A phenylalanine on one of the strands, with a pair of aspartates to one side and a cluster of aromatic and aliphatic side chains to the other, was the landmark of this site. The target was a polymerase nucleotidyl transferase domain-containing protein, possibly just one domain of it, and the binder was a 122-residue nanobody. All structures and binding outcomes here were computed, and none came from an experiment.

Target sequence: MMPMPTVEQKIRWLVDDLQAYGPERIILFGSAARGEDDEASDLDVVIVKRTSTPFVQRGVDAVRHLRPALGAVDLFVYTPEEFQRMIEDESPFLQRAVTEGRVLYEKAA

Starting nanobody: QVQLVESGGGLVQAGASLRLSCAASGSIFSYRNVIMGWYRQAPGKQRELVAAITLYFDITNYADSVKGRFTISRDRAKNMVYLQMNSLKPEDTAVYYCNFFLLHGYEGDESWGQGTQVTVSS

Computed backbone of the complex, before any changes:
């Protein structure tokens, strides 16, 4: 029986799986980003991606790329313009994600 | 099935404020991945998302046309979601719908309210 994946293995899988989704940036936040994770912790992830899909539905699109072995992942998808505006408007969530988060992937220019 | 009931709509003058309420018939705060939203539909137009909030994380999203004027919020104790609408414009005239969305594995589980009319006169 294979051992349970570590948080770092899950992060590598997450980034790999999301490549087909076409993100511009992936940011880990929450307990895993702070090093406070445990074996039952969900991964909390902000994705920046150009899309015309309404905010409410974007998680469905993204999660379909993830392998089941990743388990629970909380996905929040913003367009680049939405992300920038939320930072400028001092969104408490995005301020925390930016200051405490770990950038896992950023699309090369 | 979560049932949703909107209230707070009405006829107001441009520049006025209204607060819409959405009452839910079940524990909407039991899951980490619930998104509640307000949509609106004006005559002859497609229904559009106005504001959304993730109930567990308190993450919000707003349409450009309402940014800075509308605020979505939640009240766990009352099992309610609100839309505070300030500086109303005639262009905000629409039927406003509350929406519940729960990502269930790879599919969404969704419920809608009946809608409440907001009319803004000049």
């Amino acid at each position: 029986m294979m051992p349970m994946p570590t948080v770092e293995q899950k992060i590598r899988w997450l980034v790999d799986d999301l490549q087909a989704y076409g993100p511009e940036r992936i940011i880990l936040f929450g307990s895993a980003a702070r090093g406070e994770d445990d074996e039952a912790s969900d991964l909390d992830v902000v994705i920046v991606k150009r899309t015309s899909t309404p905010f409410v539905q974007r998680g469905v699109d993204a999660v379909r790329h993830l392998r089941p072995a990743l388990g629970a992942v909380d996905l929040f998808v913003y367009t680049p313009e939405e992300f920038q505006r939320m930072i400028e408007d001092e969104s408490p969530f995005l301020q925390r994600a930016v200051t405490e988060g770990r950038v896992l992937y950023e699309k090369a220019a | 099935q979560v049932q949703l009931v909107e209230s707070g709509g009405g006829l107001v003058q441009a520049g006025a404020s209204l607060r819409l309420s959405c009452a839910a018939s079940g524990s909407i705060f039991s899951y980490r991945n619930v998104i509640m939203g307000w949509y609106r539909q004006a005559p002859g137009k497609q229904r559009e998302l106005v504001a959304a909030i993730t109930l567990y994380f308190d993450i919000t999203n707003y349409a450009d046309s309402v940014k800075g004027r509308f605020t979505i919020s939640r009240d766990r104790a009352k099992n309610m979601v609100y839309l505070q609408m300030n500086s109303l414009k005639p262009e905000d005239t629409a039927v406003y719908y509350c929406n519940f969305f729960l990502l269930h594995g790879y599919e969404g589980d969704e419920s809608w309210g009946q809608g409440t009319q907001v009319t803004v006169s000049s």

That landmark was the target's Phe76. Numbering runs sequentially along each chain, without an antibody scheme. Substitutions always refer to the binder, and each trial was made on the best design so far, called the current lead.

The first trial, G105E, replaced a CDR3 glycine that grazed the target's Val63. Its predicted effect on binding was a sharp reduction, and no reliable pose emerged. A long, charged side chain may have been hard to accommodate beside that nonpolar residue.

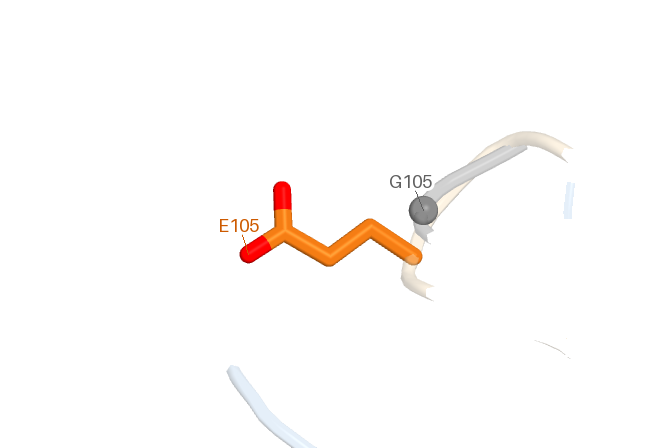
G105E, with no target residue near enough to draw; close-ups show the old side chain in gray, the new one in orange and target residues in blue. Only one of the repeated predictions is pictured each time, with dashes for its possible hydrogen bonds; the discussion ignores those that don't recur across predictions.

The next trial combined F57Y, I59V and Y106F. In CDR2, Phe57 lay against the target's Phe29, Asp44, Asp74 and Phe76, and Ile59 against its Phe76, Tyr78 and Phe93. In CDR3, Tyr106 touched target Val63 and Arg64 and hydrogen-bonded to Arg64 and the Leu66 backbone. The set was predicted to be strongly unfavorable for binding. Without a credible pose, the cause could not be assigned.

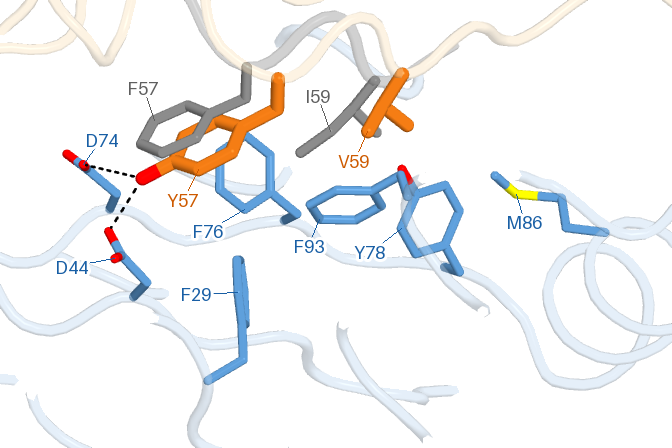
F57Y and I59V near target Phe29, Phe76, Tyr78 and Phe93.

T54D changed a CDR2 threonine resting on the target's Phe76. It gave improved predicted affinity and was carried forward. Asp54 touched target Phe55 and hydrogen-bonded to Tyr78, whose hydroxyl is a natural partner for a carboxylate. The pose also shifted: binder Ile35 reached target Phe55, binder Tyr56 met target Phe29 and Phe76, and binder Arg32 gave up its salt bridges to target Asp42 and Asp74. The gain probably reflected this reseating as well as the new bond.

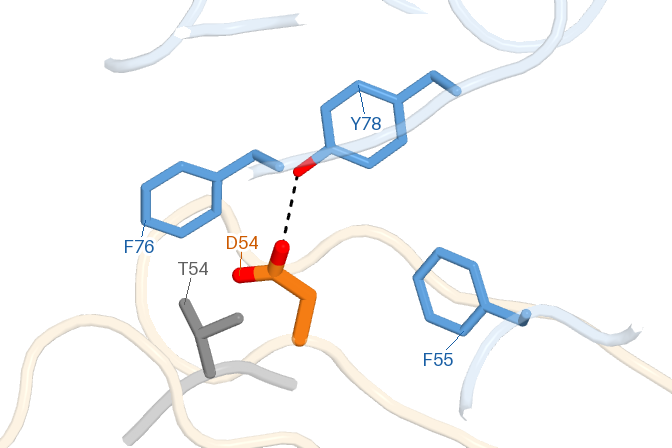
T54D with target Phe55, Phe76 and Tyr78.

R32Y altered the CDR1 arginine that still paired with the target's Asp44. The modelled grip was greatly loosened, leaving no dependable pose. Tyrosine cannot form a salt bridge, so this acidic patch likely wanted a positive charge.

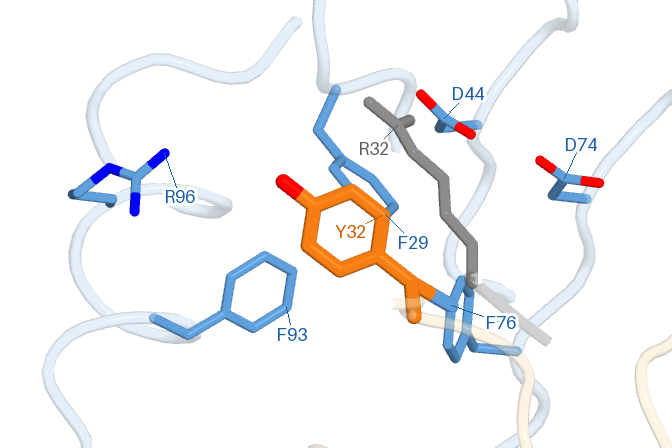
R32Y near target Asp44, Asp74 and Phe76.

I35N, F57M and N61S came together. Ile35 touched the target's Phe55 and Val56, and Asn61 touched its Phe55 and bonded to its Glu82. Binder Phe57 now occupied a pocket of target Phe29, Val46, Phe76, Tyr78, Phe93, Leu94 and Ala97. The variant cut predicted binding severely and could not be placed with confidence. Lost hydrophobic packing was a plausible cause, though no substitution was isolated.

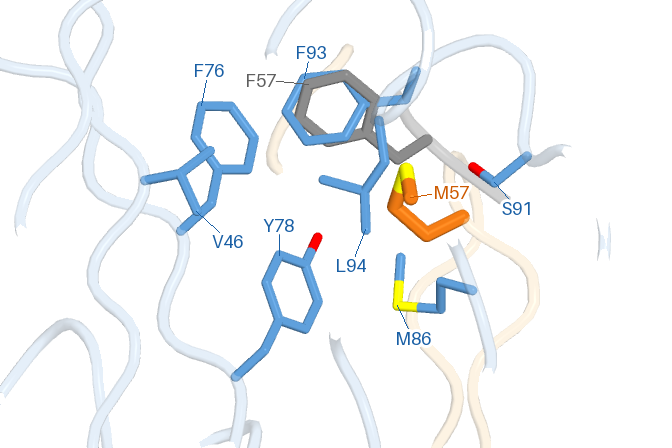
F57M among target Val46, Phe76, Tyr78, Phe93 and Leu94.

F57Y was then tried alone, on the ring filling that pocket. It was computed to be highly unfavorable, again with no trustworthy pose. The only addition was a hydroxyl, which suggested that the largely nonpolar pocket had either no room or no partner for it.

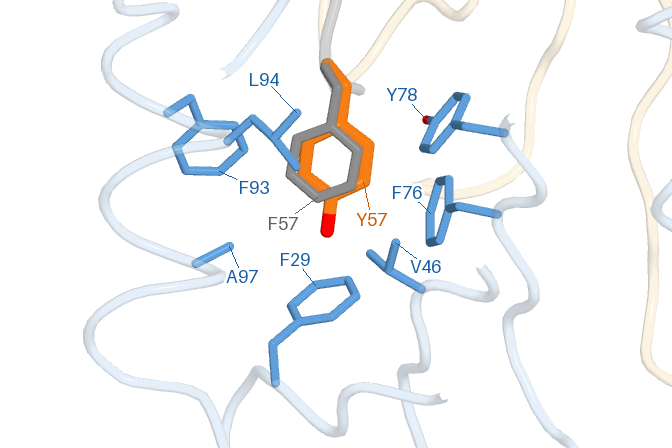
F57Y, laid onto the earlier design's pose, among target Phe29, Val46, Phe76, Tyr78 and Leu94.

H104R changed a CDR3 histidine with no lasting target contact. Predicted affinity improved, and the variant became the current lead. Arg104 made no lasting contact either. Elsewhere, binder Arg32 regained its salt bridge to target Asp74, and binder Tyr106 moved its hydrogen bond from the target's Gly71 backbone to that of Leu66. The contacts did not explain how the arginine helped.

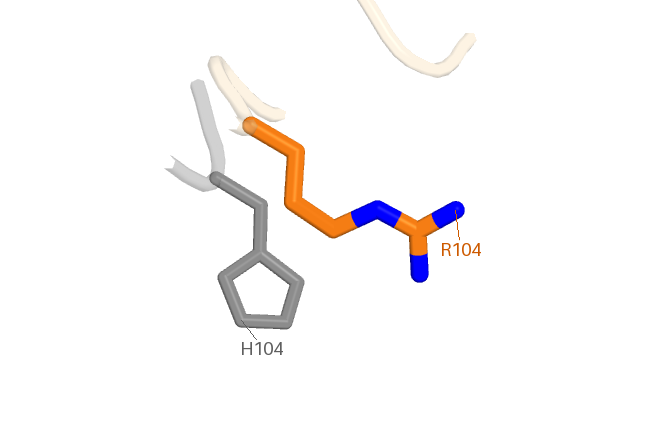
H104R, with no target residue close enough to be shown.

The next trial brought R32K, I59V and G105S. Arg32 paired with the target's Asp44 and Asp74, Ile59 lay against its Phe55, Tyr78 and Met86, and Gly105 skimmed its Val63. The predicted grip tightened, and all three were kept. Lys32 touched both aspartates and retained the Asp44 salt bridge, Val59 kept the isoleucine's partners, and Ser105 hydrogen-bonded to the target's Gly71 backbone. Binder Asp54 also settled against target Tyr78. Adding a bond while preserving charge and packing may explain the gain, but the credit belonged to the set.

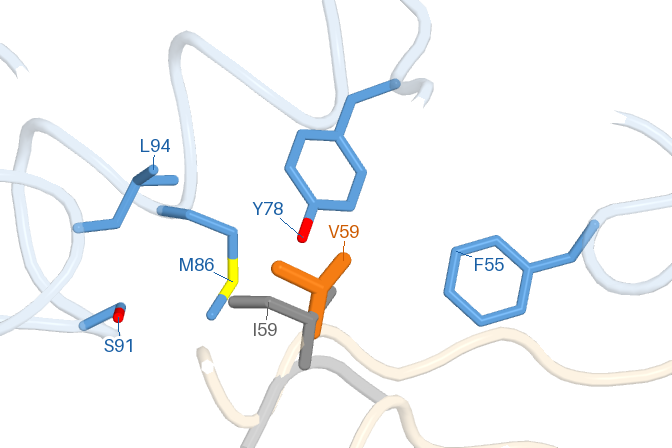
I59V beside target Phe55, Tyr78 and Met86.

N33P, Y56E and S105L followed. Asn33 hydrogen-bonded to the target's Asp74, Tyr56 lay on its Phe29, Phe76 and Phe93, and Ser105 held its Gly71 backbone. Together they reduced computed binding drastically, and no convincing pose remained. Two hydrogen-bonding side chains were gone and a charge faced aromatic rings, any of which could have mattered.

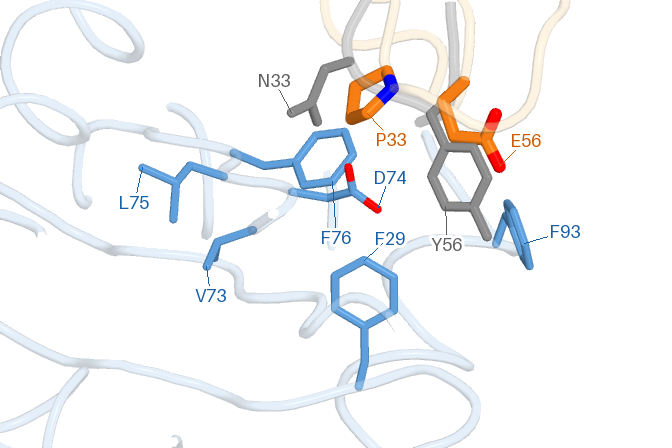
Y56E and N33P, laid onto the earlier design's pose, near target Phe29, Asp74, Phe76 and Phe93.

A52F replaced a CDR2 alanine that sat against the target's Phe55. It was very unfavorable for predicted binding and yielded no reliable pose. The space probably fitted a methyl group but not a ring.

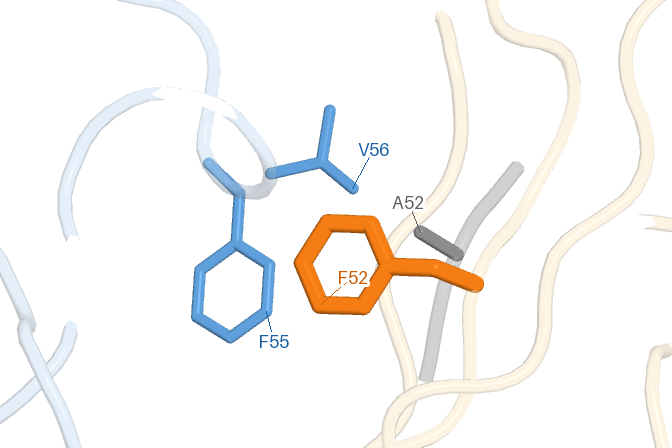
A52F next to target Phe55 and Val56.

K32P, N33Q and F57N changed the binder residues at the target's Asp44 and Asp74 and in the pocket, where Phe57 also made a backbone hydrogen bond to target Ser91. Predicted affinity was badly compromised. The pose shifted, Pro32 had no steady partner, and Gln33 only brushed target Asp74, Leu75 and Phe76. Asn57 kept just target Phe93, and binder Asp54 lost target Tyr78. Removing the charge and the pocket ring together likely left too little to hold the pose.

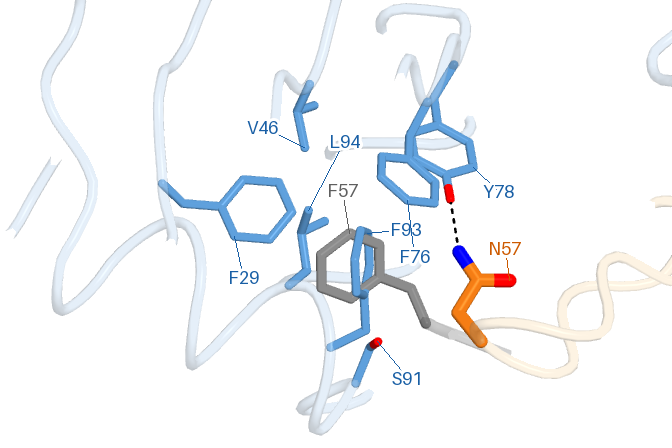
F57N with target Phe29, Val46, Phe76, Tyr78 and Phe93.

S105T added a methyl to the serine bonded to the target's Gly71 backbone. The modelled grip stayed about as it was, so the current lead kept serine. Thr105 bonded to the backbone of both target Gly71 and Val73, while binder Asn33 lost its bond to target Asp74 and binder Tyr56 left target Phe93. Either small hydroxyl side chain seemed to suit this spot.

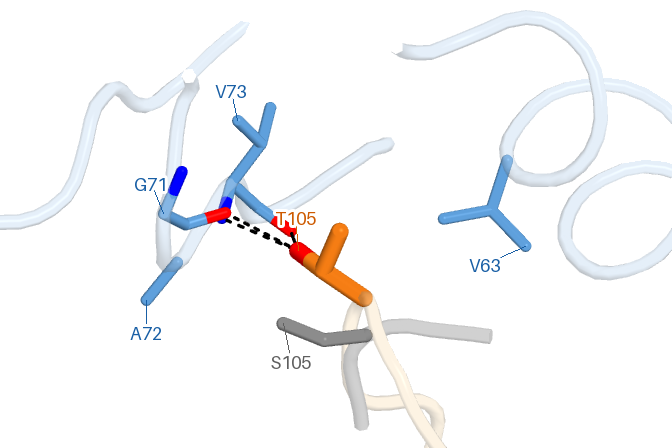
S105T beside target Val63, Gly71, Ala72 and Val73.

D54Y replaced the aspartate that touched the target's Phe55 and hydrogen-bonded to its Tyr78. The variant lowered predicted binding steeply. In a shifted pose, Tyr54 lay against target Phe55, Leu75 and Phe76 and bonded to the Leu75 backbone, but the link to Tyr78 was gone. Binder Lys32 no longer packed against target Asp44, nor binder Ile35 against target Phe55. The bulky ring apparently won its contacts by displacing its neighbors.

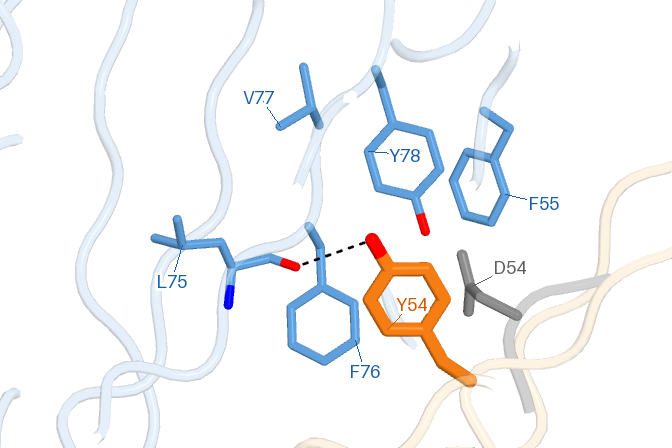
D54Y with target Phe55, Leu75, Phe76 and Tyr78.

F29S in CDR1 came with E107S and G108V in CDR3, and none of the old residues had a steady target contact. The combination was predicted to be favorable and became the current lead. Only Val108 reached the target, grazing Val60. Binder Asn33 traded its bond to target Asp74 for packing on Phe76, binder Tyr106 bonded to the target's Gly71 backbone, and the framework's Arg76 met target Phe93 as binder Tyr56 left it. The benefit may have been indirect, through loop shape or charge, and could not be traced to one substitution.

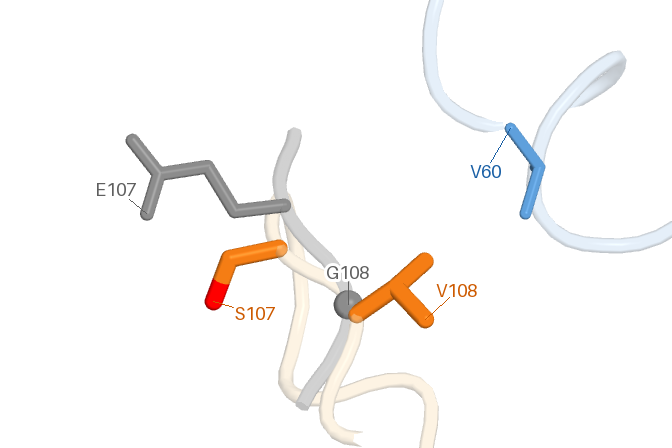
G108V and E107S, with target Val60.

The next trial joined F57Y, D58N and S105L. Phe57 filled the pocket, Asp58 barely reached the target's Met86, and Ser105 now bonded to the target's Val73 backbone. Expected affinity fell heavily, with no credible pose. F57Y had done as much alone, so the effects of the other two stayed unknown.

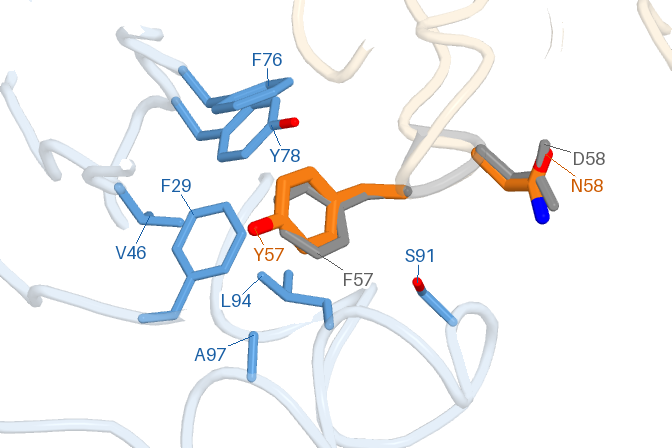
F57Y and D58N, laid onto the earlier design's pose, near target Phe29, Val46, Phe76, Tyr78 and Leu94.

Y56F, F57M and V59A altered the CDR2 residues lying, respectively, on the target's Phe29 and Phe76, in the pocket, and against its Phe55, Tyr78 and Met86. The predicted grip was much loosened. Phe56 and Ala59 kept the same partners, but Met57 failed to reach target Val46, Phe76 and Ala97. Binder Ala52 also left target Phe55, and binder Thr60 lost its backbone bond to target Arg85. An underfilled pocket was a likely contributor.

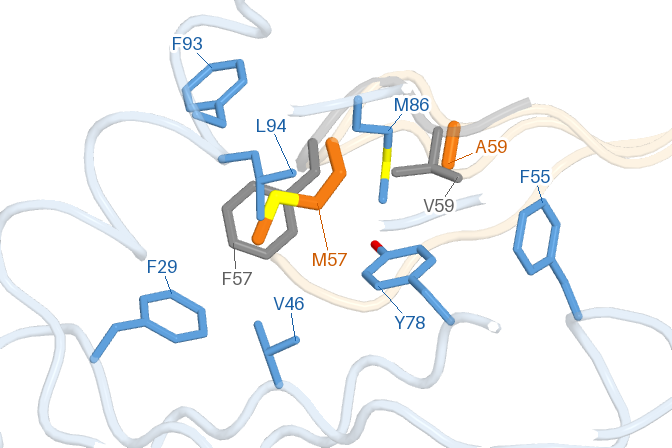
F57M and V59A among target Phe29, Val46, Phe55, Tyr78 and Met86.

F57W, N61T and F101Y changed the pocket ring, the asparagine bonded to the target's Glu82, and a CDR3 ring resting on its Val56 and Val60. Their computed effect on binding was a large reduction. Trp57 reached target Met86 and Val98 but lost Val46, Phe93, Ala97 and the Ser91 bond. Thr61 lost target Glu82, and Tyr101 only skimmed the valines. The larger rings seemed to fit poorly, though the trial did not separate the three.

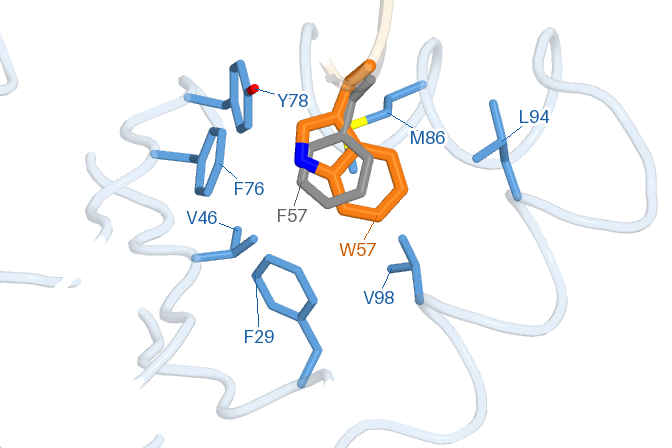
F57W among target Phe29, Phe76, Tyr78, Met86, Leu94 and Val98.

A52L, F57E and V59M were tried together. Ala52 touched the target's Phe55, Phe57 held the pocket, and Val59 touched target Phe55, Tyr78 and Met86. The set was strongly unfavorable in the prediction and gave no dependable pose. A buried charge and crowding around target Phe55 were both plausible causes.

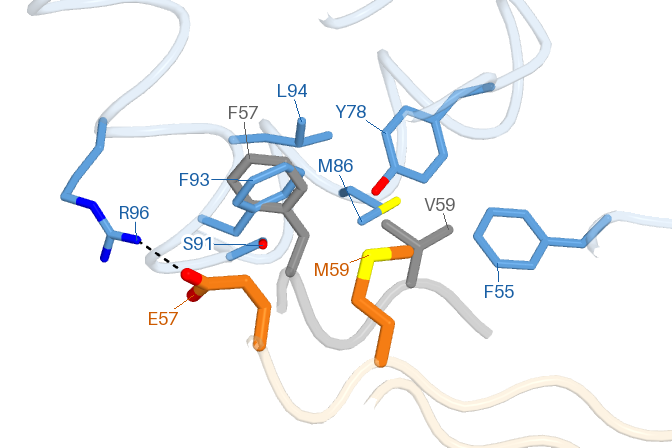
F57E and V59M near target Phe55, Tyr78, Met86, Phe93 and Leu94.

L103A shortened a CDR3 leucine lying on the target's Gly59 and Val60. Predicted affinity was compromised, though less than in the other losses. Ala103 kept only Val60, while binder Tyr106 gained target Pro68 and lost its bond to target Gly71. Leucine probably covered the open helix surface at the glycine, which alanine could not reach.

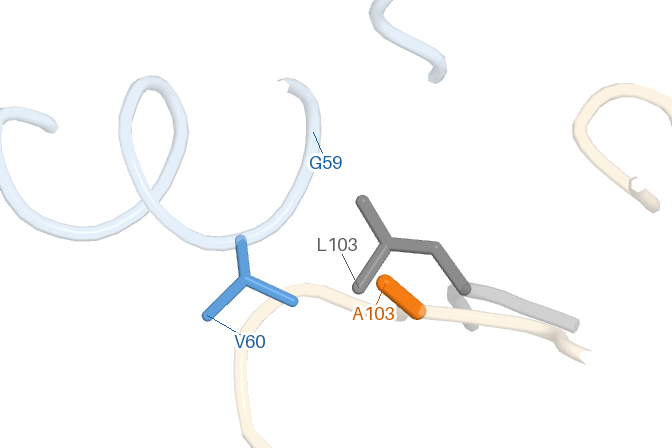
L103A against target Gly59 and Val60.

The best design overall carried F29S, R32K, T54D, I59V, H104R, G105S, E107S and G108V. It was predicted to bind far better than the starting nanobody, and its interface was modelled with confidence.

Final nanobody: QVQLVESGGGLVQAGASLRLSCAASGSISSYKNVIMGWYRQAPGKQRELVAAIDLYFDVTNYADSVKGRFTISRDRAKNMVYLQMNSLKPEDTAVYYCNFFLLRSYSVDESWGQGTQVTVSS

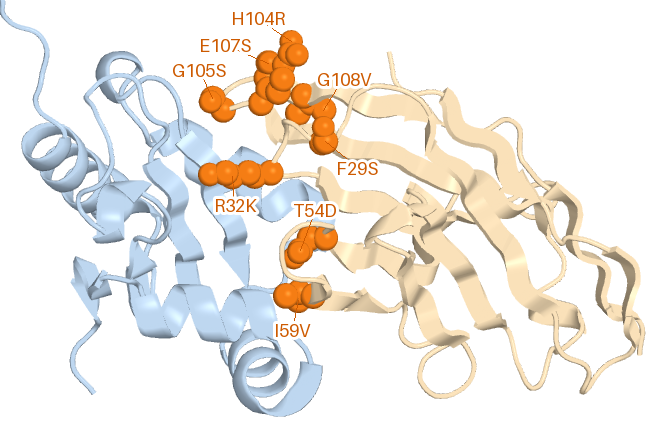
The final complex, with the target in pale blue, the binder in pale orange and side chains that differ from the start as orange spheres.

The predictions favored a binder anchored by phenylalanine at position 57, in the pocket beside the target's Phe76. Every variant that replaced it fared much worse, although only tyrosine was tested alone. Around that anchor they favored aspartate at binder position 54 for target Tyr78, a positive charge at 32 for target Asp44 and Asp74, and a small residue at 52 against target Phe55. The best design also kept a ring at 56 on target Phe29 and Phe76, and branched aliphatic residues at 35 and 59 around target Phe55.

In CDR3, the predictions favored leucine at 103, alongside Phe101, to cover the target's helix near Val60, and serine or threonine at 105 to meet the target backbone at Gly71 or Val73. They disfavored a large ring at binder positions 52 or 54, a hydroxyl on the pocket ring, loss of the charge at 32, glutamate at 105 and trimming at 103. Loop positions with little or no target contact were also worth varying, since two of the predicted gains arose there.